The starting design is a 71-residue minibinder that rests two of its helices against sirtuin-5, a mitochondrial NAD-dependent protein deacylase. All structures and binding changes described here are computed, not measured.

Target sequence: MRPLLIAPGRFISQLCCRRKPPASPQSKICLTMARPSSNMADFRKCFANAKHIAIISGAGVSAESGVPTFRGAGGYWRKWQAQDLATPQAFARNPSQVWEFYHYRREVMRSKEPNPGHLAIAQCEARLRDQGRRVVVITQNIDELHRKAGTKNLLEIHGTLFKTRCTSCGTVAENYRSPICPALAGKGAPEPETQDARIPVDKLPRCEEAGCGGLLRPHVVWFGENLDPAILEEVDRELALCDLCLVVGTSSVVYPAAMFAPQVASRGVPVAEFNMETTPATDRFRFHFPGPCGKTLPEALAPHETERTS

Starting binder sequence: MLSEEEYIKYMAEYFYDLFKYYKDNGDEQYNKLKLDIDNISKEDFLKEYRKLYKETGGGSSVIIIKKFLYF

The predicted pose of the binder on its target:
Amino acid sequence: MRPLLIAPGRFISQLCCRRKPPASPQSKICLTMARPSSNMADFRKCFANAKHIAIISGAGVSAESGVPTFRGAGGYWRKWQAQDLATPQAFARNPSQVWEFYHYRREVMRSKEPNPGHLAIAQCEARLRDQGRRVVVITQNIDELHRKAGTKNLLEIHGTLFKTRCTSCGTVAENYRSPICPALAGKGAPEPETQDARIPVDKLPRCEEAGCGGLLRPHVVWFGENLDPAILEEVDRELALCDLCLVVGTSSVVYPAAMFAPQVASRGVPVAEFNMETTPATDRFRFHFPGPCGKTLPEALAPHETERTS
Amino acid sequence: MLSEEEYIKYMAEYFYDLFKYYKDNGDEQYNKLKLDIDNISKEDFLKEYRKLYKETGGGSSVIIIKKFLYF
């Protein structure tokens, strides 16, 4: 139930006073309609004054650490992409294949590290906490790289590769085992010619709760599934309280930012995009900083000279 | 500083414009939309959005927008 709501639109051109040619005194008066700024000094003023920062983190942050998404051009595992395998129907039909896919994704993470963007966010959170200021990360990413970087206030809206949920008893448990079960050892190879391991269901990951033994699934939100209502409530609360919002590694017209950031903007709160797009997708948000998050976030989130320790 | 009705209007107009954008640019996400955005006025879309907002008790935009989509 995570439909991909992508791509900028003609409403942008209708809402935008297409930046008049500069320098005319009359054109400055006419330019009261905002275009997103790329002025770091102006963003840094907002940052210095913010007491409660919400950071919406998309796939681009994980991609900068080399995490595969299995979507888009060249994003395959064997002959499939994520939308083919990350579904309840695929799991019901072939749980061995779906577990091979998630086992591969878990094992790939052993060689992946947080990038400077993840680290800047986590270090900012810790620093601001000492000042009585709050940072919360709302992420679609399931790789736990924010957690590995040290982020504490973290809402993982799609779950994580490193939790399981029992399909019988519902118990959610952390699981960092490599391999997650003996039968998956050496399985999950991504090459197109790889044959299904065809692991018997009773040899796939099983629940360790006393008396249960049910089949485990990855504790992730699949296509067609609802987000956890309790997590959505927490997200809505954080977005209602923040006084600065960052959208990092994604754009404002792509899920989840397209669903969350307009709530913040509707309150007149600055929203700043940090992504690879060279131009903003919409004029509704105050800032856009093109470039890799690992290059832009360390500057954006560095200590400001006016920061106080109390 | 938006009243509840001003907020509803802001969000409804935002999503109306987003869905028009998806259609105009041939975005595949439009194919999951249960309605033809060109056959509903912005005002009628707002009425439907408002109805869903109240039915969900002021619910998340994710929950409301899901009502406009096929799975």

The binder's first helix makes most of the contacts. Its Tyr7, Tyr10, Met11, Tyr14 and Phe15 line a helical stretch of the target from Ala258 to Ser266, while its Leu18 and Tyr22 meet Val253 in a target loop. From the binder's fourth helix, Ser61, Val62 and Ile65 gather around target Met259, and Lys66 hydrogen-bonds to target Asn226. Each round tests a mutation on the best design so far, called the reference.

Round 1 tests Y14E. Binder Tyr14 hydrogen-bonds to the target backbone at Ser252 and Ala258 and lies against target Pro262 and Arg284. Predicted binding is sharply reduced, and the variant cannot be placed reliably on the target. Glutamate might seem a good partner for the arginine, but it probably cannot replace the broad packing surface of an aromatic ring.

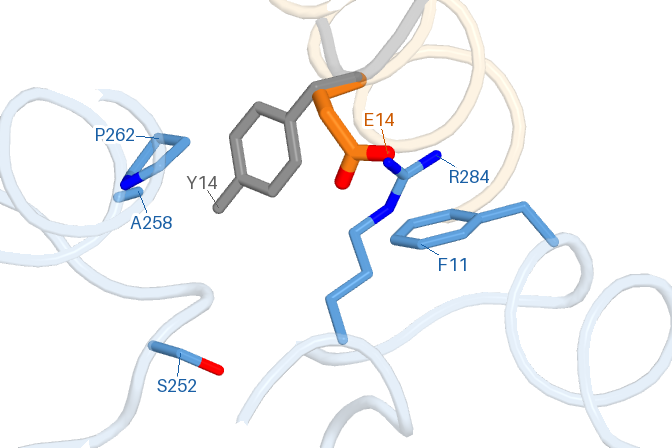
Y14E laid onto the reference pose, with the old side chain gray, the new one orange, and target Phe11, Ser252, Ala258, Pro262 and Arg284 blue. Dashes in these pictures mark polar contacts in a single prediction; only those that persist from model to model count as bonds in the text.

Round 2 makes D17E, where binder Asp17 forms a salt bridge with target Arg284. The modelled interface improves, and this variant becomes the reference. In a shifted pose, Glu17 touches target Ile29, while binder Gln29 loses its packing against target Leu5. Glutamate keeps the charge and adds reach, which may help, though the shift makes the cause hard to isolate.

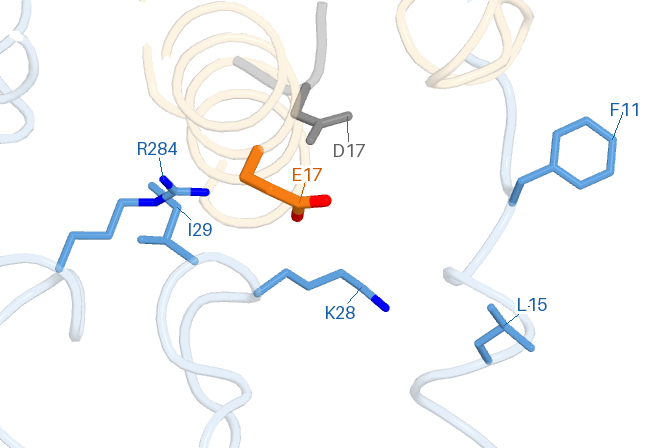
D17E with target Phe11, Leu15, Lys28, Ile29 and Arg284.

In round 3, F15M replaces a binder ring that rests on target Met259. The variant is predicted to bind far worse, and no dependable pose emerges. Methionine is also hydrophobic, but its flexible chain may be a poor substitute for a flat, rigid face against the target's own methionine.

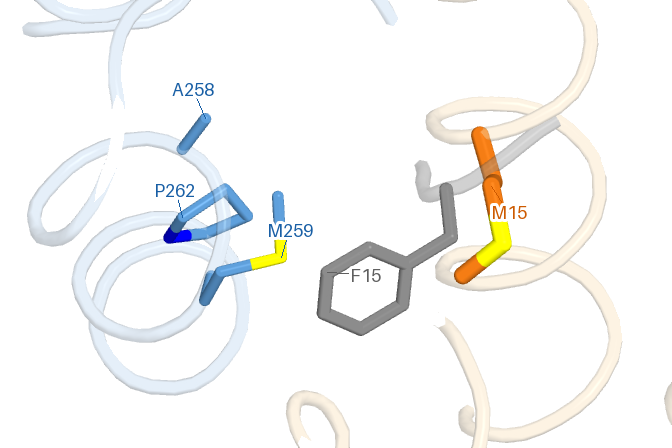
F15M beside target Ala258, Met259 and Pro262.

Round 4 tries Y22F at binder Tyr22, which hydrogen-bonds to the backbone of target Val253. The modelled interface deteriorates severely, leaving the binder's placement uncertain. Phenylalanine lacks only the hydroxyl of tyrosine, which suggests that this hydrogen bond is an important anchor on the target loop.

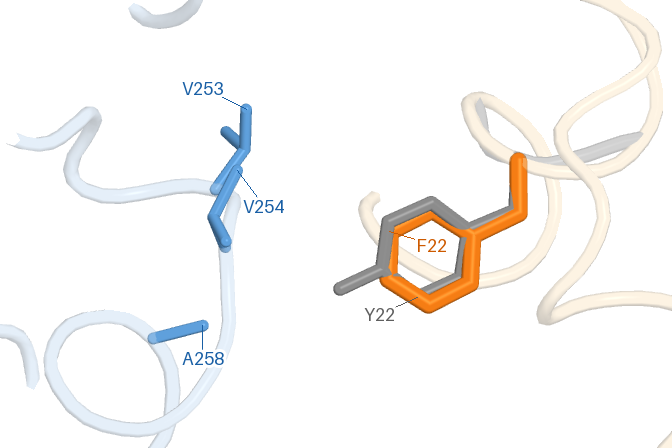
Y22F overlaid on the reference pose, with target Val253, Val254 and Ala258.

Round 5 returns to binder Phe15 and its contact with target Met259, now with F15I. The mutation is predicted to diminish binding greatly, and the model finds no convincing arrangement for the pair. Neither a flexible nor a branched hydrophobic side chain stands in for phenylalanine, so the ring's shape seems to matter here.

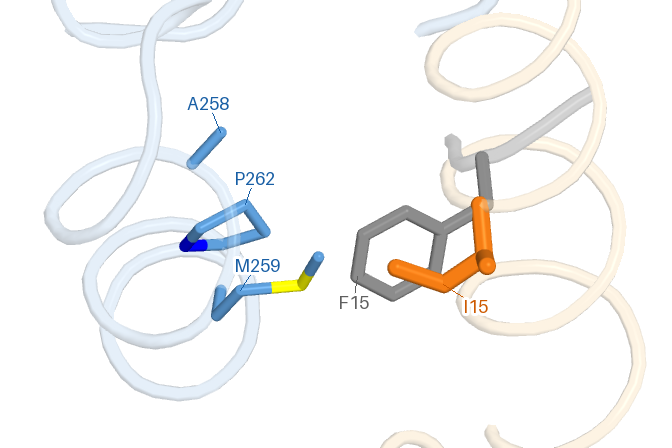
F15I beside target Ala258, Met259 and Pro262.

Round 6 introduces D27Y in a binder loop, where Asp27 has no consistent contact with the target. Predicted binding is improved, and the reference now carries D17E+D27Y. Tyr27 hydrogen-bonds to target Arg19 and lies against it. As the pose adjusts, binder Tyr14 regains a hydrogen bond to the backbone of target Ala258, and binder Tyr7 loses a contact with target Gln263. Tyrosine can offer an arginine both a ring and a hydroxyl, a plausible source of the gain.

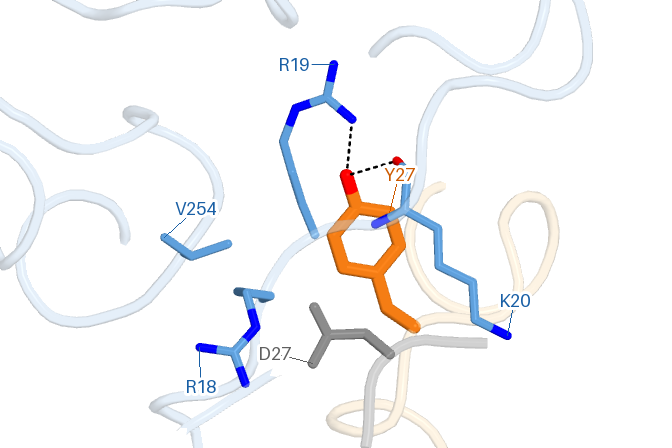
D27Y with target Arg18, Arg19, Lys20 and Val254.

Round 7 examines Y10T, at a binder tyrosine that covers target Pro262 and Ser266. This design is predicted to bind much worse. The binder shifts, and Thr10 only grazes target Ser266. Threonine is probably too short to span the gap, and its branching near the backbone is also generally unfavorable in a helix.

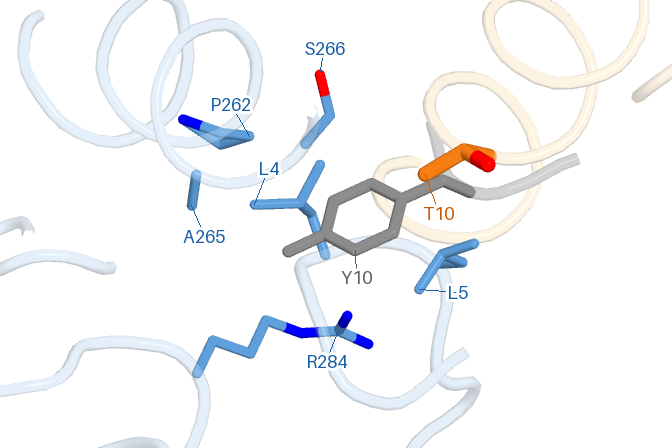
Y10T with target Leu4, Leu5, Pro262, Ala265, Ser266 and Arg284.

In round 8, F71Y adds a hydroxyl to the binder's C-terminal residue, which leans on target Arg10. Predicted binding is essentially unchanged, so the reference stays. In the altered pose, Tyr71 just brushes target Leu5. The original contact probably contributes little, since it disappears at no clear cost.

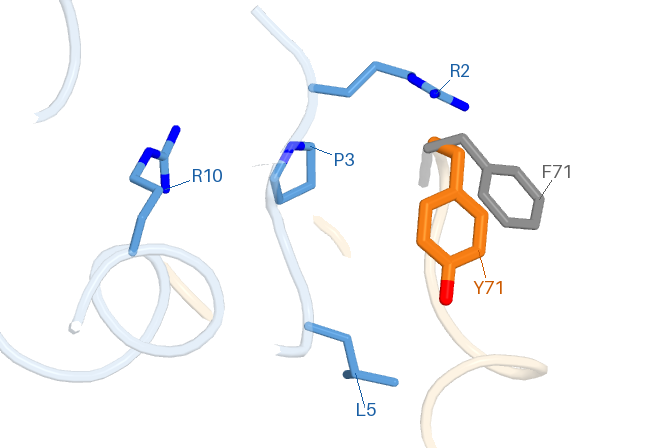
F71Y with target Arg2, Pro3, Leu5 and Arg10.

Round 9 applies Y27S to the binder tyrosine that packs and hydrogen-bonds with target Arg19. Predicted binding is reduced. The pose moves, and Ser27 finds no lasting partner. Serine keeps a hydroxyl but, like the original aspartate, is short, so tyrosine's advantage likely depends on its ring and reach.

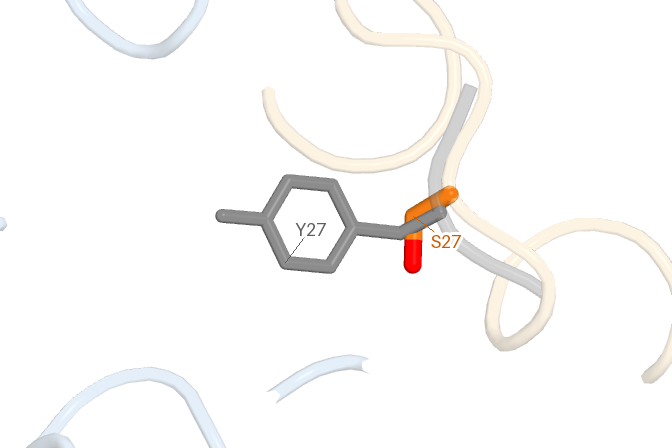
Y27S with the old binder laid onto the new pose and no target residue near enough to draw.

Round 10 tests Y14R, at the binder tyrosine that bonds to the backbone of target Ser252 and Ala258 and contacts target Pro262 and Arg284. The modelled interface deteriorates drastically, with no reliable pose to inspect. Repulsion from target Arg284 could contribute, but glutamate fares badly too, so loss of the aromatic ring is the simpler explanation for both.

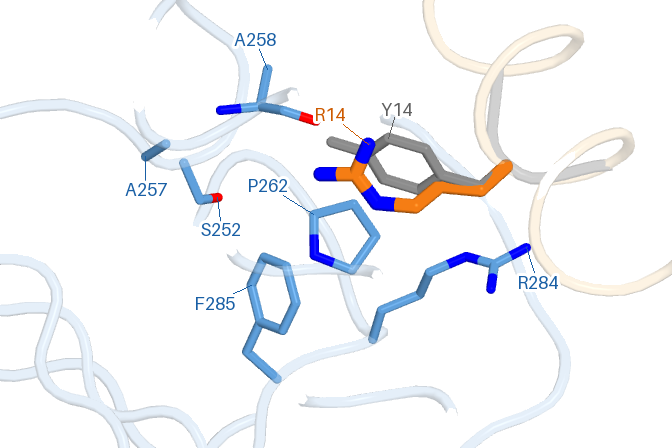
Y14R overlaid on the reference pose, with target Ser252, Ala257, Ala258, Pro262, Arg284 and Phe285.

Round 11 makes Y21N. In the reference, binder Tyr21 nestles among target Ser27, Lys28, Ile29, Val253 and Ala281. The mutation is predicted to diminish binding strongly, and the variant has no well-defined position on the target. Small, polar asparagine presumably cannot fill this largely nonpolar space.

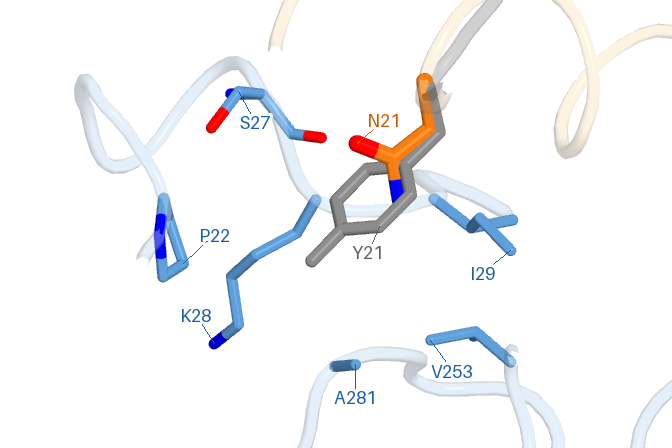
Y21N overlaid on the reference pose, with target Pro22, Ser27, Lys28, Ile29, Val253 and Ala281.

Round 12 brings Y7L, where binder Tyr7 sits against target Ser266. The variant is predicted to bind worse. The binder repositions, with Leu7 scarcely reaching that serine. Leucine suits a helix well, so the loss more likely reflects its shorter reach and smaller surface.

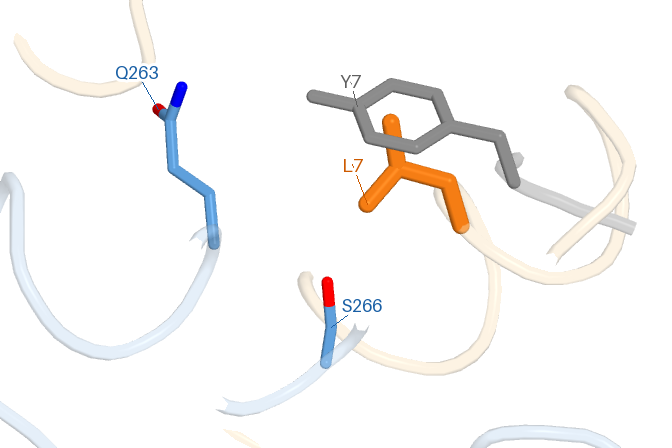
Y7L near target Gln263 and Ser266.

In round 13, E13L replaces a binder glutamate that makes only glancing contact with target Arg284. Predicted binding is about the same, and the mutation is not kept. Leu13 is similarly marginal, although a shift in pose brings binder Tyr7 against target Gln263. Position 13 appears too peripheral for its charge to matter much.

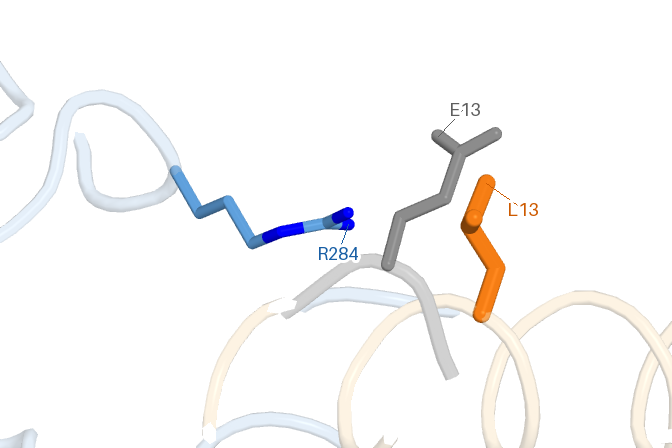
E13L near target Arg284.

Round 14 tries Y14W, again replacing the binder tyrosine that hydrogen-bonds to target Ser252 and Ala258 and rests on target Pro262 and Arg284. The mutation is predicted to boost binding and joins the reference. Trp14 loses the bond to Ser252 but keeps the other contacts and extends to target Thr282 and Phe285. The pose shifts, and binder Tyr7 picks up target Gln263. Unlike glutamate or arginine, tryptophan combines a hydrogen-bond donor with a large aromatic surface, and the added packing probably outweighs the lost bond.

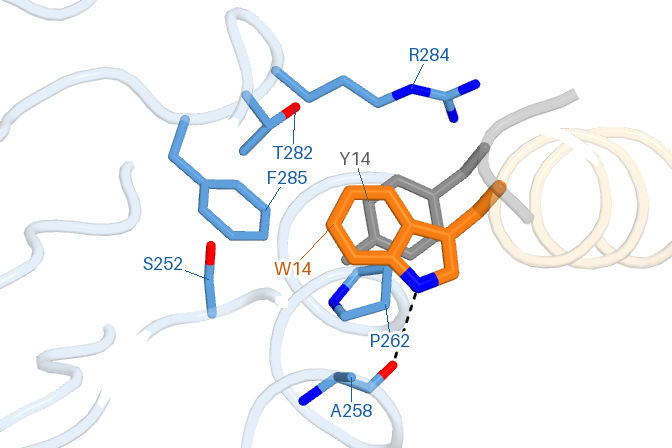
Y14W with target Ser252, Ala258, Pro262, Thr282, Arg284 and Phe285.

The best design overall is Y14W+D17E+D27Y, which is predicted to bind far better than the starting design.

Final binder sequence: MLSEEEYIKYMAEWFYELFKYYKDNGYEQYNKLKLDIDNISKEDFLKEYRKLYKETGGGSSVIIIKKFLYF

Its interface is modelled with confidence. Here binder Glu17 forms a salt bridge with target Arg284, binder Tyr21 rests on target Val253, and binder Ser60, Val62 and Ile63 reach target Leu232. Contacts with the target's N-terminal region, including that of binder Tyr27 with target Arg19, vary between models and are absent from this one, so explanations that rely on them deserve caution.

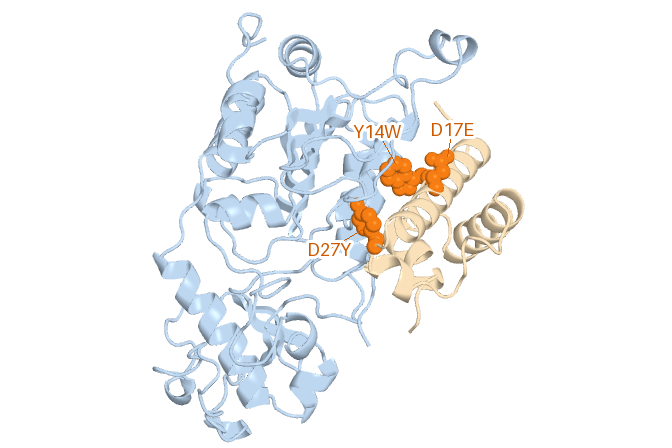
The final complex, with the target pale blue, the binder pale orange and the side chains of Y14W+D17E+D27Y as orange spheres.

Against this target, the predictions favor a helix with an aromatic face laid along target Ala258 to Ser266 and the nearby loops. Binder position 14 calls for a large ring that can hydrogen-bond to the target backbone, with tryptophan the best of those tried. Position 15 favors phenylalanine against target Met259, and position 22 favors tyrosine, hydroxyl included, at target Val253. Tyrosine is also preferred at binder positions 7, 10 and 21. Glutamate at 17 and tyrosine at 27 help, though their structural roles are less certain. The fourth helix adds contacts around target Leu232 and Met259 but is untested, while binder positions 13 and 71 tolerate the mutations tried. The changes to avoid are those that trade the first helix's interface rings for charged, small polar or aliphatic side chains, even when the swap looks conservative.